Biochemist: What surface does the binder cover? The target is a serine/threonine protein kinase, possibly just one domain of it.

Target: MQEEKKKIVDIKELGLSGGDFNLPLLSQLAGKEIVIREIRFGEGKFGKYAVVKLDSGEEYRTTSEVIMKQLEKMQQVLQDSMVKARVKKVRNYYILD

Starting minibinder: SFERIAEMFARGDARGDYREAAEALIFLLDTIIENGRNGRALLRRLRRRAGPRLRPSVALAEEFLRAVQDDRSPDTIARLQREVVRARREAVSQ

Modelled complex:
């Protein structure tokens, strides 16, 4: 039981996920092959985004609608596998291929 | 939408809520870049209207967007991305 001057605060209320926007953009890896270990989706006050954690432990953020749909489709596979893909720039937007 | 996020930037900047404004700017920039949108005119307008605290950040965002859309060298694009992140941190920490 907490003392009278302390309360329980959900860590999400502290806004620590705001650090996600210090992460580099996934699109910066265009032309490179990556191995995705984990993904997580976020929604801030400005809109939806995703964070991709690579097998190296590095994290990248993306707001690409195309890539986020691809990430949604691979969630089940990521429960027991990692996903290899190349980050590609197609004209003026990005995909995982 | 772009316009709503741009309005959030302008409101934050005018109110002195520089964390809010800088975060709106970064999210706007990311979304323009990664979804292949044309945002040069929007960022130019935001730069012209921005106060002195955040105008350098918007100017860097403009330069970064141009570099990405004009396919400048990877080293140039990476440098500008780091500068955009640093300018955000500096604007918020003052």
């Amino acid at each position: 039981m907490q003392e009278e001057k302390k309360k329980i605060v959900d860590i999400k209320e502290l806004g620590l996920s705001g650090g996600d926007f210090n992460l580099p953009l996934l699109s910066q890896l265009a032309g490179k092959e990556i191995v995705i270990r984990e993904i997580r989706f976020g929604e801030g006050k400005f809109g939806k985004y995703a964070v991709v954690k690579l097998d190296s432990g590095e994290e990248y953020r993306t707001t690409s609608e195309v890539i986020m749909k691809q990430l949604e489709k691979m969630q089940q596979v990521l429960q027991d596998s990692m996903v290899k893909a190349r980050v590609k720039k197609v004209r003026n937007y990005y995909i995982l291929d | 939408s772009f316009e709503r996020i741009a309005e959030m930037f302008a409101r934050g900047d005018a109110r002195g809520d520089y964390r809010e404004a800088a975060e709106a700017l970064i999210f706007l920039l990311d979304t323009i870049i990664e979804n292949g949108r044309n945002g040069r005119a929007l960022l130019r307008r935001l730069r012209r209207r921005a106060g002195p605290r955040l105008r350098p950040s918007v100017a860097l965002a403009e330069e970064f967007l141009r570099a990405v859309q004009d396919d400048r060298s990877p080293d140039t694009i990476a440098r500008l991305q780091r500068e955009v992140v640093r300018a955000r941190r500096e604007a918020v920490s003052q």

Structural biologist: It spans the target's F21, L25, S27 and Q28, the loop bearing K45 and F46, and the stretch from R61 to E65, mostly through the binder's second helix. Every structure and outcome here is computed, and none is measured in an assay.

Biochemist: The first round puts E20L and R88E into the binder. What happens?

Structural biologist: E20 lies against target K45 and F46, forming a salt bridge with the lysine, and R88 hydrogen-bonds to target N22. Predicted binding is essentially unchanged. L20 keeps F46, E88 has no lasting partner, and binder E23 takes over the salt bridge, perhaps compensating. The working design, our best so far, remains the starting sequence.

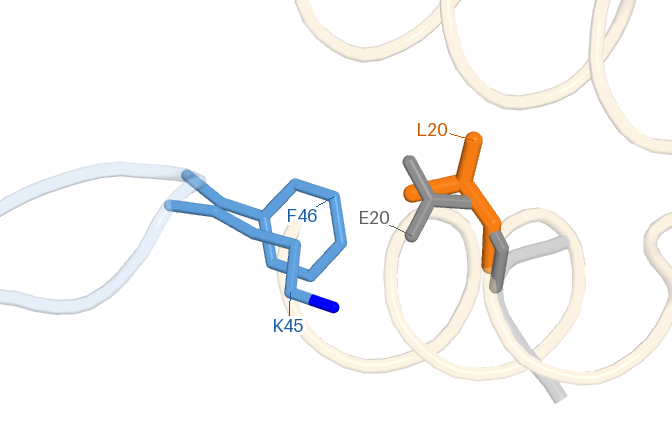
E20L beside target K45 and F46, with the old side chain gray, the new one orange and target residues blue. Only one of the repeated predictions is pictured each time, with dashes for its possible hydrogen bonds; a bond that most other predictions lack is treated as absent in the text.

Biochemist: What about E23W, E34K, N35T and R89V together?

Structural biologist: E23 rests on target F46, and R89 grazes target N22. E34 hydrogen-bonds to target S27, T62, T63 and S64, largely through their backbone, and N35 to the backbone of target T63 and E65. Predicted binding is far weaker, with no reliable pose. Reversing the charge at 34 could disrupt that network, but no substitution is isolated.

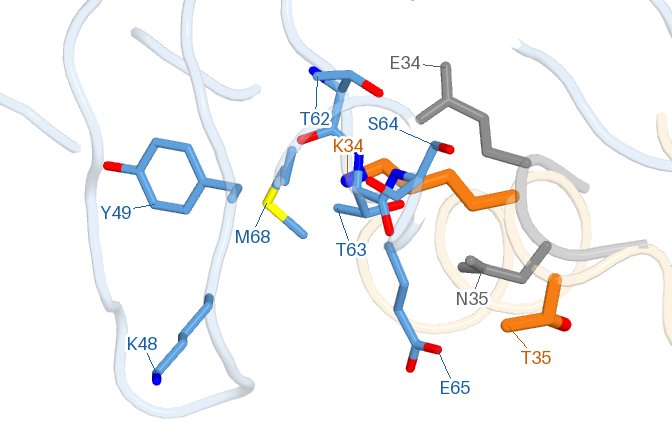
E34K and N35T laid onto the earlier pose, near target T62, T63, S64 and E65.

Biochemist: And F27L alone?

Structural biologist: F27, in the second helix, nestles among target F21, F46, G47, K48, Y49 and T63. The predicted effect is negative, and the binder's placement becomes uncertain. Leucine is still hydrophobic but probably cannot replace a broad ring between the target's phenylalanines.

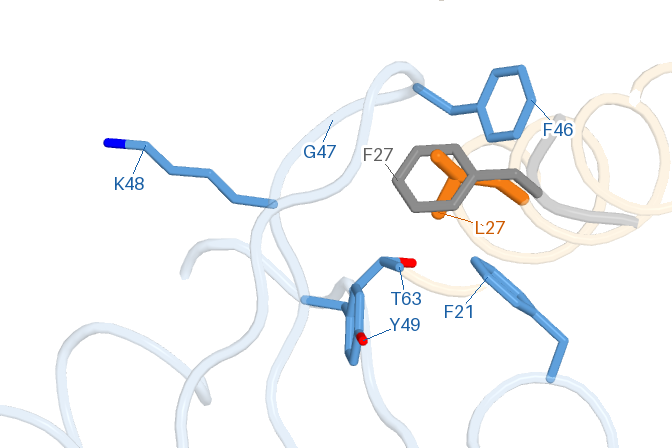
F27L among target F21, F46, G47, K48, Y49 and T63.

Biochemist: What does I77L do?

Structural biologist: I77, in the fifth helix, only brushes target Q28. Predicted binding stays about level. Leucine is just as peripheral, so we keep the working design.

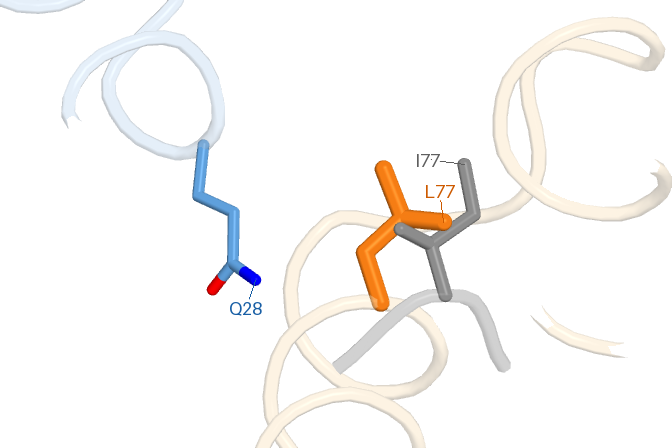
I77L beside target Q28.

Biochemist: How does N38D fare?

Structural biologist: N38 is a loop residue without a stable target contact. The predicted effect is neutral. Aspartate finds no partner either, and is not retained.

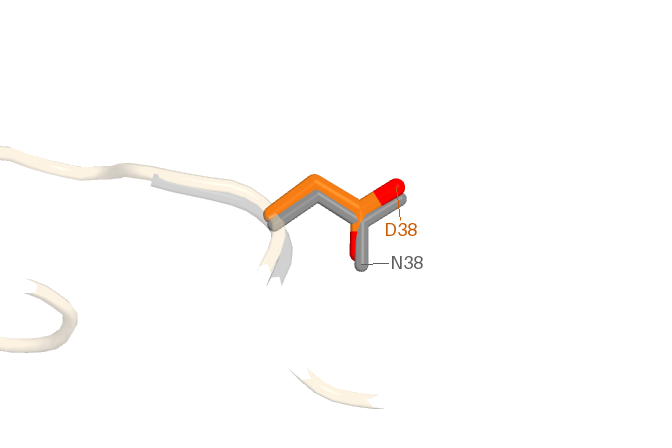
N38D, with no target residue close enough to draw.

Biochemist: Suppose we combine D30A and E34R.

Structural biologist: D30 touches target L25, forms a salt bridge with target R61 and has a backbone hydrogen bond to target T63. E34 holds its network one helical turn along. The predicted effect is strongly negative, and no dependable pose emerges. Both acids disappear at once, so this round cannot divide the blame.

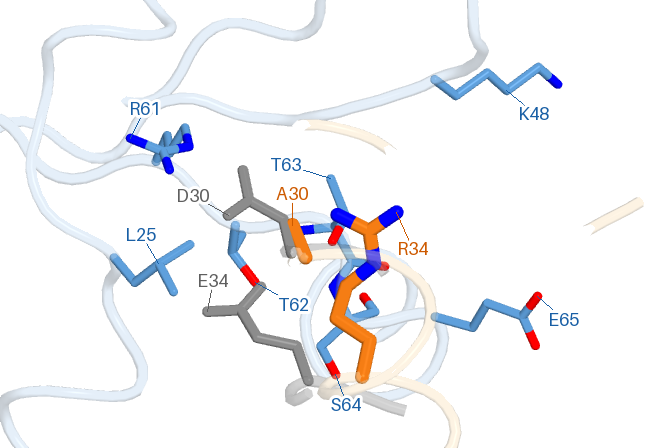
E34R and D30A laid onto the earlier pose, near target L25, R61, T62, T63 and S64.

Biochemist: What comes of I26D?

Structural biologist: I26 sits in the second helix, just reaching target F21 and R61. Predicted binding hardly moves. Aspartate makes no persistent contact, despite the nearby arginine, and binder Q81 stops packing against target Q28. The isoleucine apparently contributes little, though it stays for now.

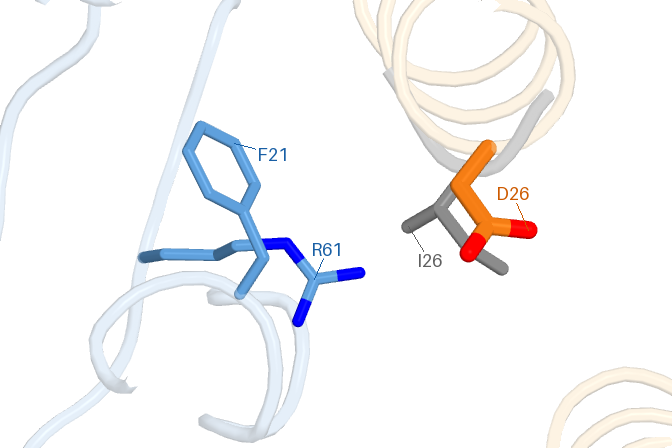
I26D near target F21 and R61.

Biochemist: And E34Y by itself?

Structural biologist: Besides its hydrogen bonds, E34 fits against target L25, S27, T62 and S64. Predicted binding is much weaker, without a trustworthy pose. Here the loss belongs to position 34 alone. A compact carboxylate can accept hydrogen bonds from several backbone amides and hydroxyls, which a bulky ring presumably cannot.

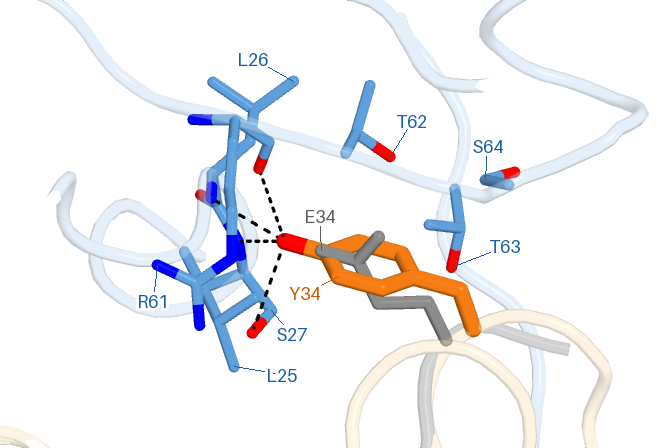
E34Y near target L25, S27, T62, T63 and S64.

Biochemist: How about I5W with E34W?

Structural biologist: I5, in the first helix, skims target F46, while E34 occupies that polar site. There is a large negative predicted effect, and the pose is unresolved. Given the tyrosine result, W34 is the likelier cause, leaving W5 unjudged.

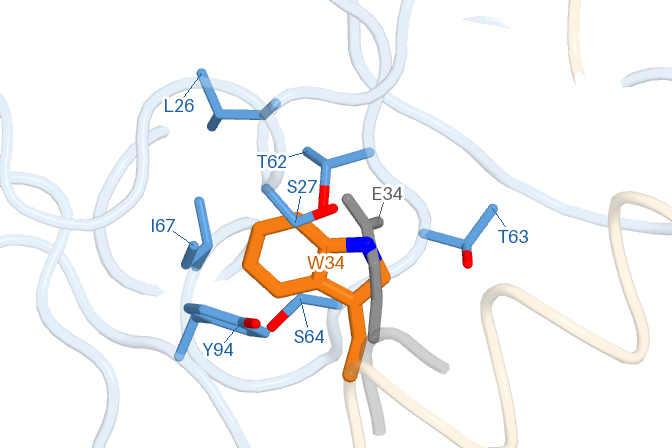
E34W near target S27, T62, T63 and S64.

Biochemist: Next come F27Y, D30N, E34Q and Q81M.

Structural biologist: F27 lies between the target's phenylalanines, D30 pairs with target R61, E34 holds its network, and Q81 packs and hydrogen-bonds with target Q28. Predicted binding is far weaker, again with no convincing placement. Amides preserve the acids' shapes, so charge may matter, but the tyrosine or methionine could also be responsible.

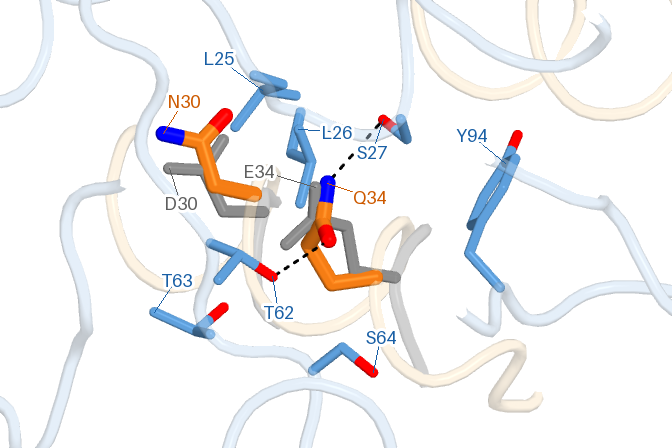
E34Q and D30N near target L25, S27, T62, T63 and S64.

Biochemist: What follows from M8F, E23Y, D30A and V85A?

Structural biologist: M8 covers target K45 and F46, E23 touches F46, D30 bridges to target R61, and V85 scarcely meets target N22. The predicted effect is negligible, so none is kept. F8 preserves the methionine's contacts, Y23 adds target F21, A30 retains only target L25, and A85 touches nothing consistently. Binder N35 and R37 gain contacts with target E65. The R61 bridge seems dispensable in this company, which points toward E34R in the earlier pairing with D30A.

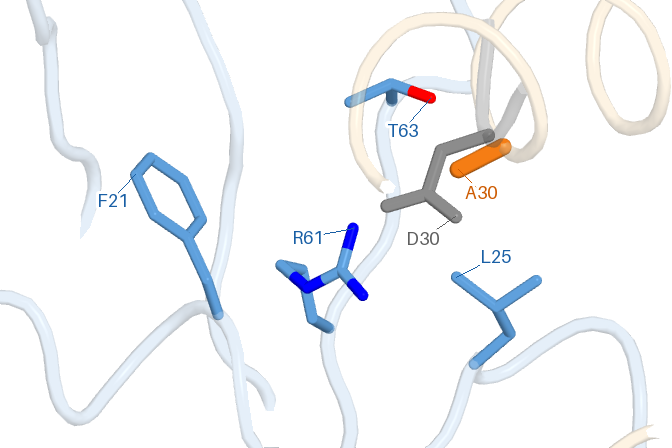
D30A near target F21, L25, R61 and T63.

Biochemist: And I26Q?

Structural biologist: I26 makes only glancing contact with target F21 and R61. Predicted binding is stronger, and this becomes the working design. Q26 settles against F21, although binder D30 loses its backbone bond to target T63. Glutamine's greater reach may let it lie along the ring, which neither isoleucine nor aspartate manages.

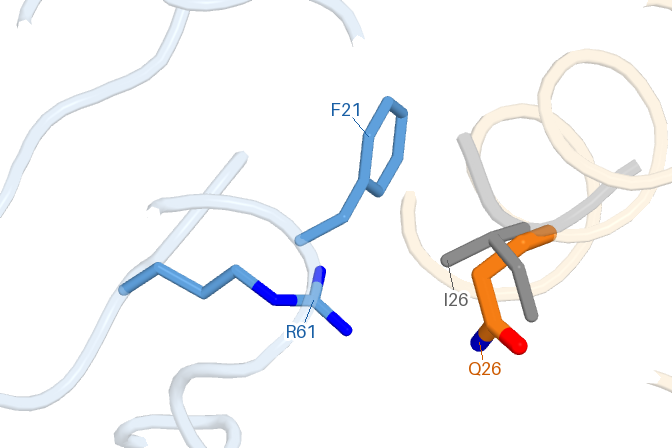
I26Q beside target F21 and R61.

Biochemist: On that background, what do A24L, D30E, E34D and R88M do?

Structural biologist: A24 touches target F46, D30 meets target L25 and R61, E34 holds its polar site, and R88 now grazes target F21. The predicted effect is negative. The pose shifts: L24 and E30 keep their partners and M88 finds target L14, but D34 loses target L25, T62 and the S64 hydrogen bond. Binder R4 also lets go of the target's K45 and F46 backbone. Aspartate may be too short, though the other substitutions cloud that inference.

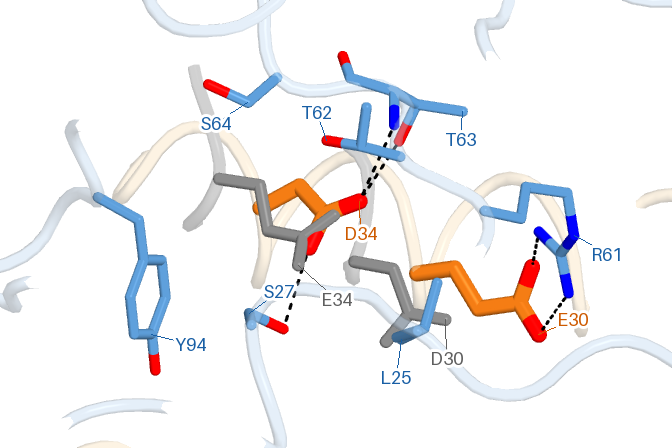
E34D and D30E near target L25, S27, R61, T62, T63 and S64.

Biochemist: What about E23K with F27E?

Structural biologist: Both original residues contact target F21 and F46, and F27 also reaches target G47 and T63. Predicted binding is weaker. Both replacements still touch the phenylalanines, and E27 gains a salt bridge with target R61 but loses G47 and T63. As with leucine, the missing ring is a plausible cause, though K23 may contribute.

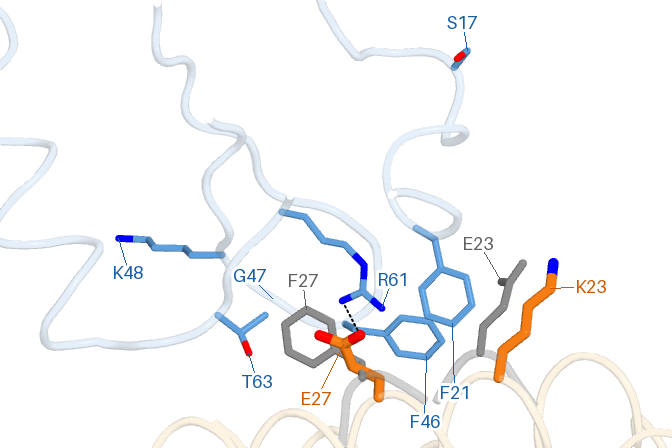
F27E and E23K near target F21, F46, G47, R61 and T63.

Biochemist: Now take D13V, T31N, P52G and F64L.

Structural biologist: Only T31, in the second helix, engages the target, hydrogen-bonding to its T63. The predicted effect is positive, and all four enter the working design. N31 makes a backbone hydrogen bond with T63, while the others remain off the interface. Binder D30 regains its T63 bond, N35 packs against target E65 and Q81 bonds to target S27, though E34 loses packing against target T62. The helix may seat better, but no single substitution earns the credit.

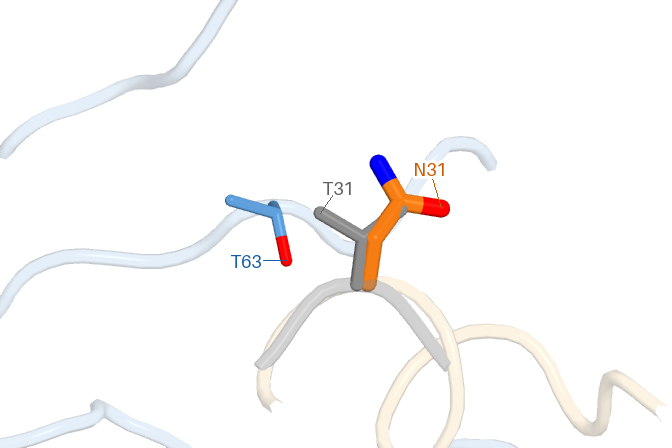
T31N beside target T63.

Biochemist: And I33Y, E34Y, G36M and V68W?

Structural biologist: I33 lightly touches target L25, N92 and Y94, and E34 bonds to target S27, T63 and S64. G36 and V68 make backbone hydrogen bonds with target N92 and K89, respectively. Predicted binding is much weaker, and no credible pose remains. E34Y did that alone earlier, so we learn little about the others.

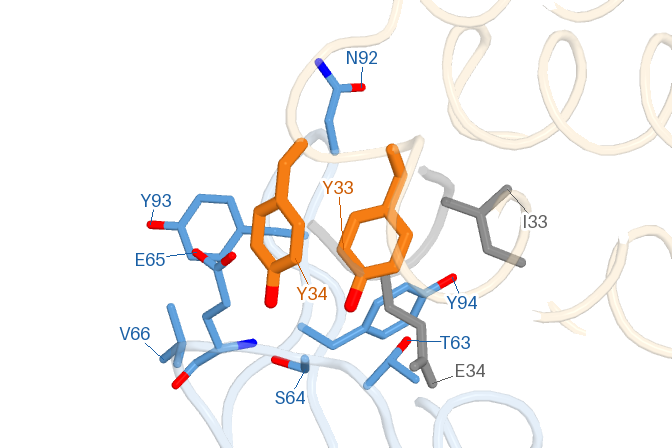
E34Y and I33Y laid onto the earlier pose, near target T63, S64, N92 and Y94.

Biochemist: What do E23D and Q81H give?

Structural biologist: E23 lies against target F21 and F46, while Q81 bonds to target S27 and rests on target Q28. Predicted binding is stronger, and both are carried forward. D23 keeps both phenylalanines, and H81 packs and hydrogen-bonds with Q28. Binder E34 recovers packing on target L25 and T62 and a bond to the S27 backbone, while R88 loses its bond to the target's F21 backbone. A snugger E34 might explain the gain, but the two substitutions are not separated.

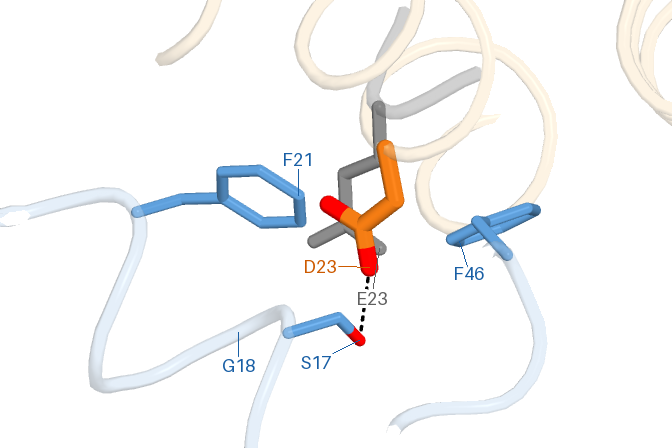
E23D near target S17, G18, F21 and F46.

Biochemist: Which design is best overall?

Structural biologist: That one, carrying D13V, E23D, I26Q, T31N, P52G, F64L and Q81H. Its predicted binding is far stronger than the starting design's, with a confidently modelled interface.

Final sequence: SFERIAEMFARGVARGDYREAADALQFLLDNIIENGRNGRALLRRLRRRAGGRLRPSVALAEELLRAVQDDRSPDTIARLHREVVRARREAVSQ

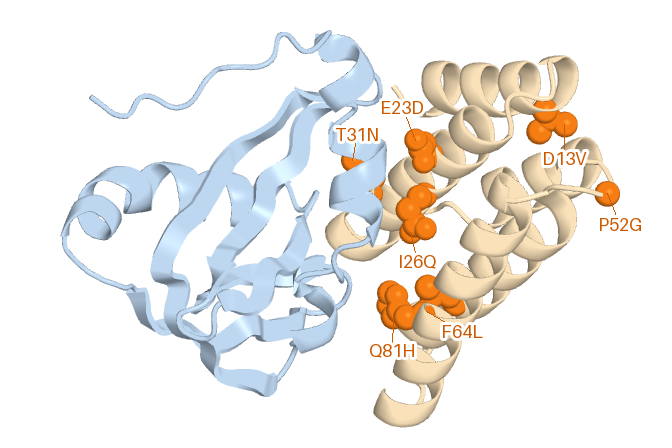
The final complex, with the target pale blue, the binder pale orange and side chains that differ from the start as orange spheres.

Biochemist: So what does this target want from a binder?

Structural biologist: The predictions favor glutamate at binder position 34, hydrogen-bonding to target S27 and T62 through S64, and phenylalanine at 27, between target F21 and F46. Binder I5, M8 and A24 add nonpolar cover for F46, and glutamine suits 26, beside F21. The best design also has asparagines at 31 and 35 along the target's T63 to E65 stretch, aspartate at 23 and histidine at 81, though none is tested alone. Salt bridges from binder 20 and 30 look replaceable, and the similar swaps at peripheral 38 and 77 change little. Above all, the predictions argue against replacing E34, especially with bulky or positive side chains, and against giving up the ring at 27.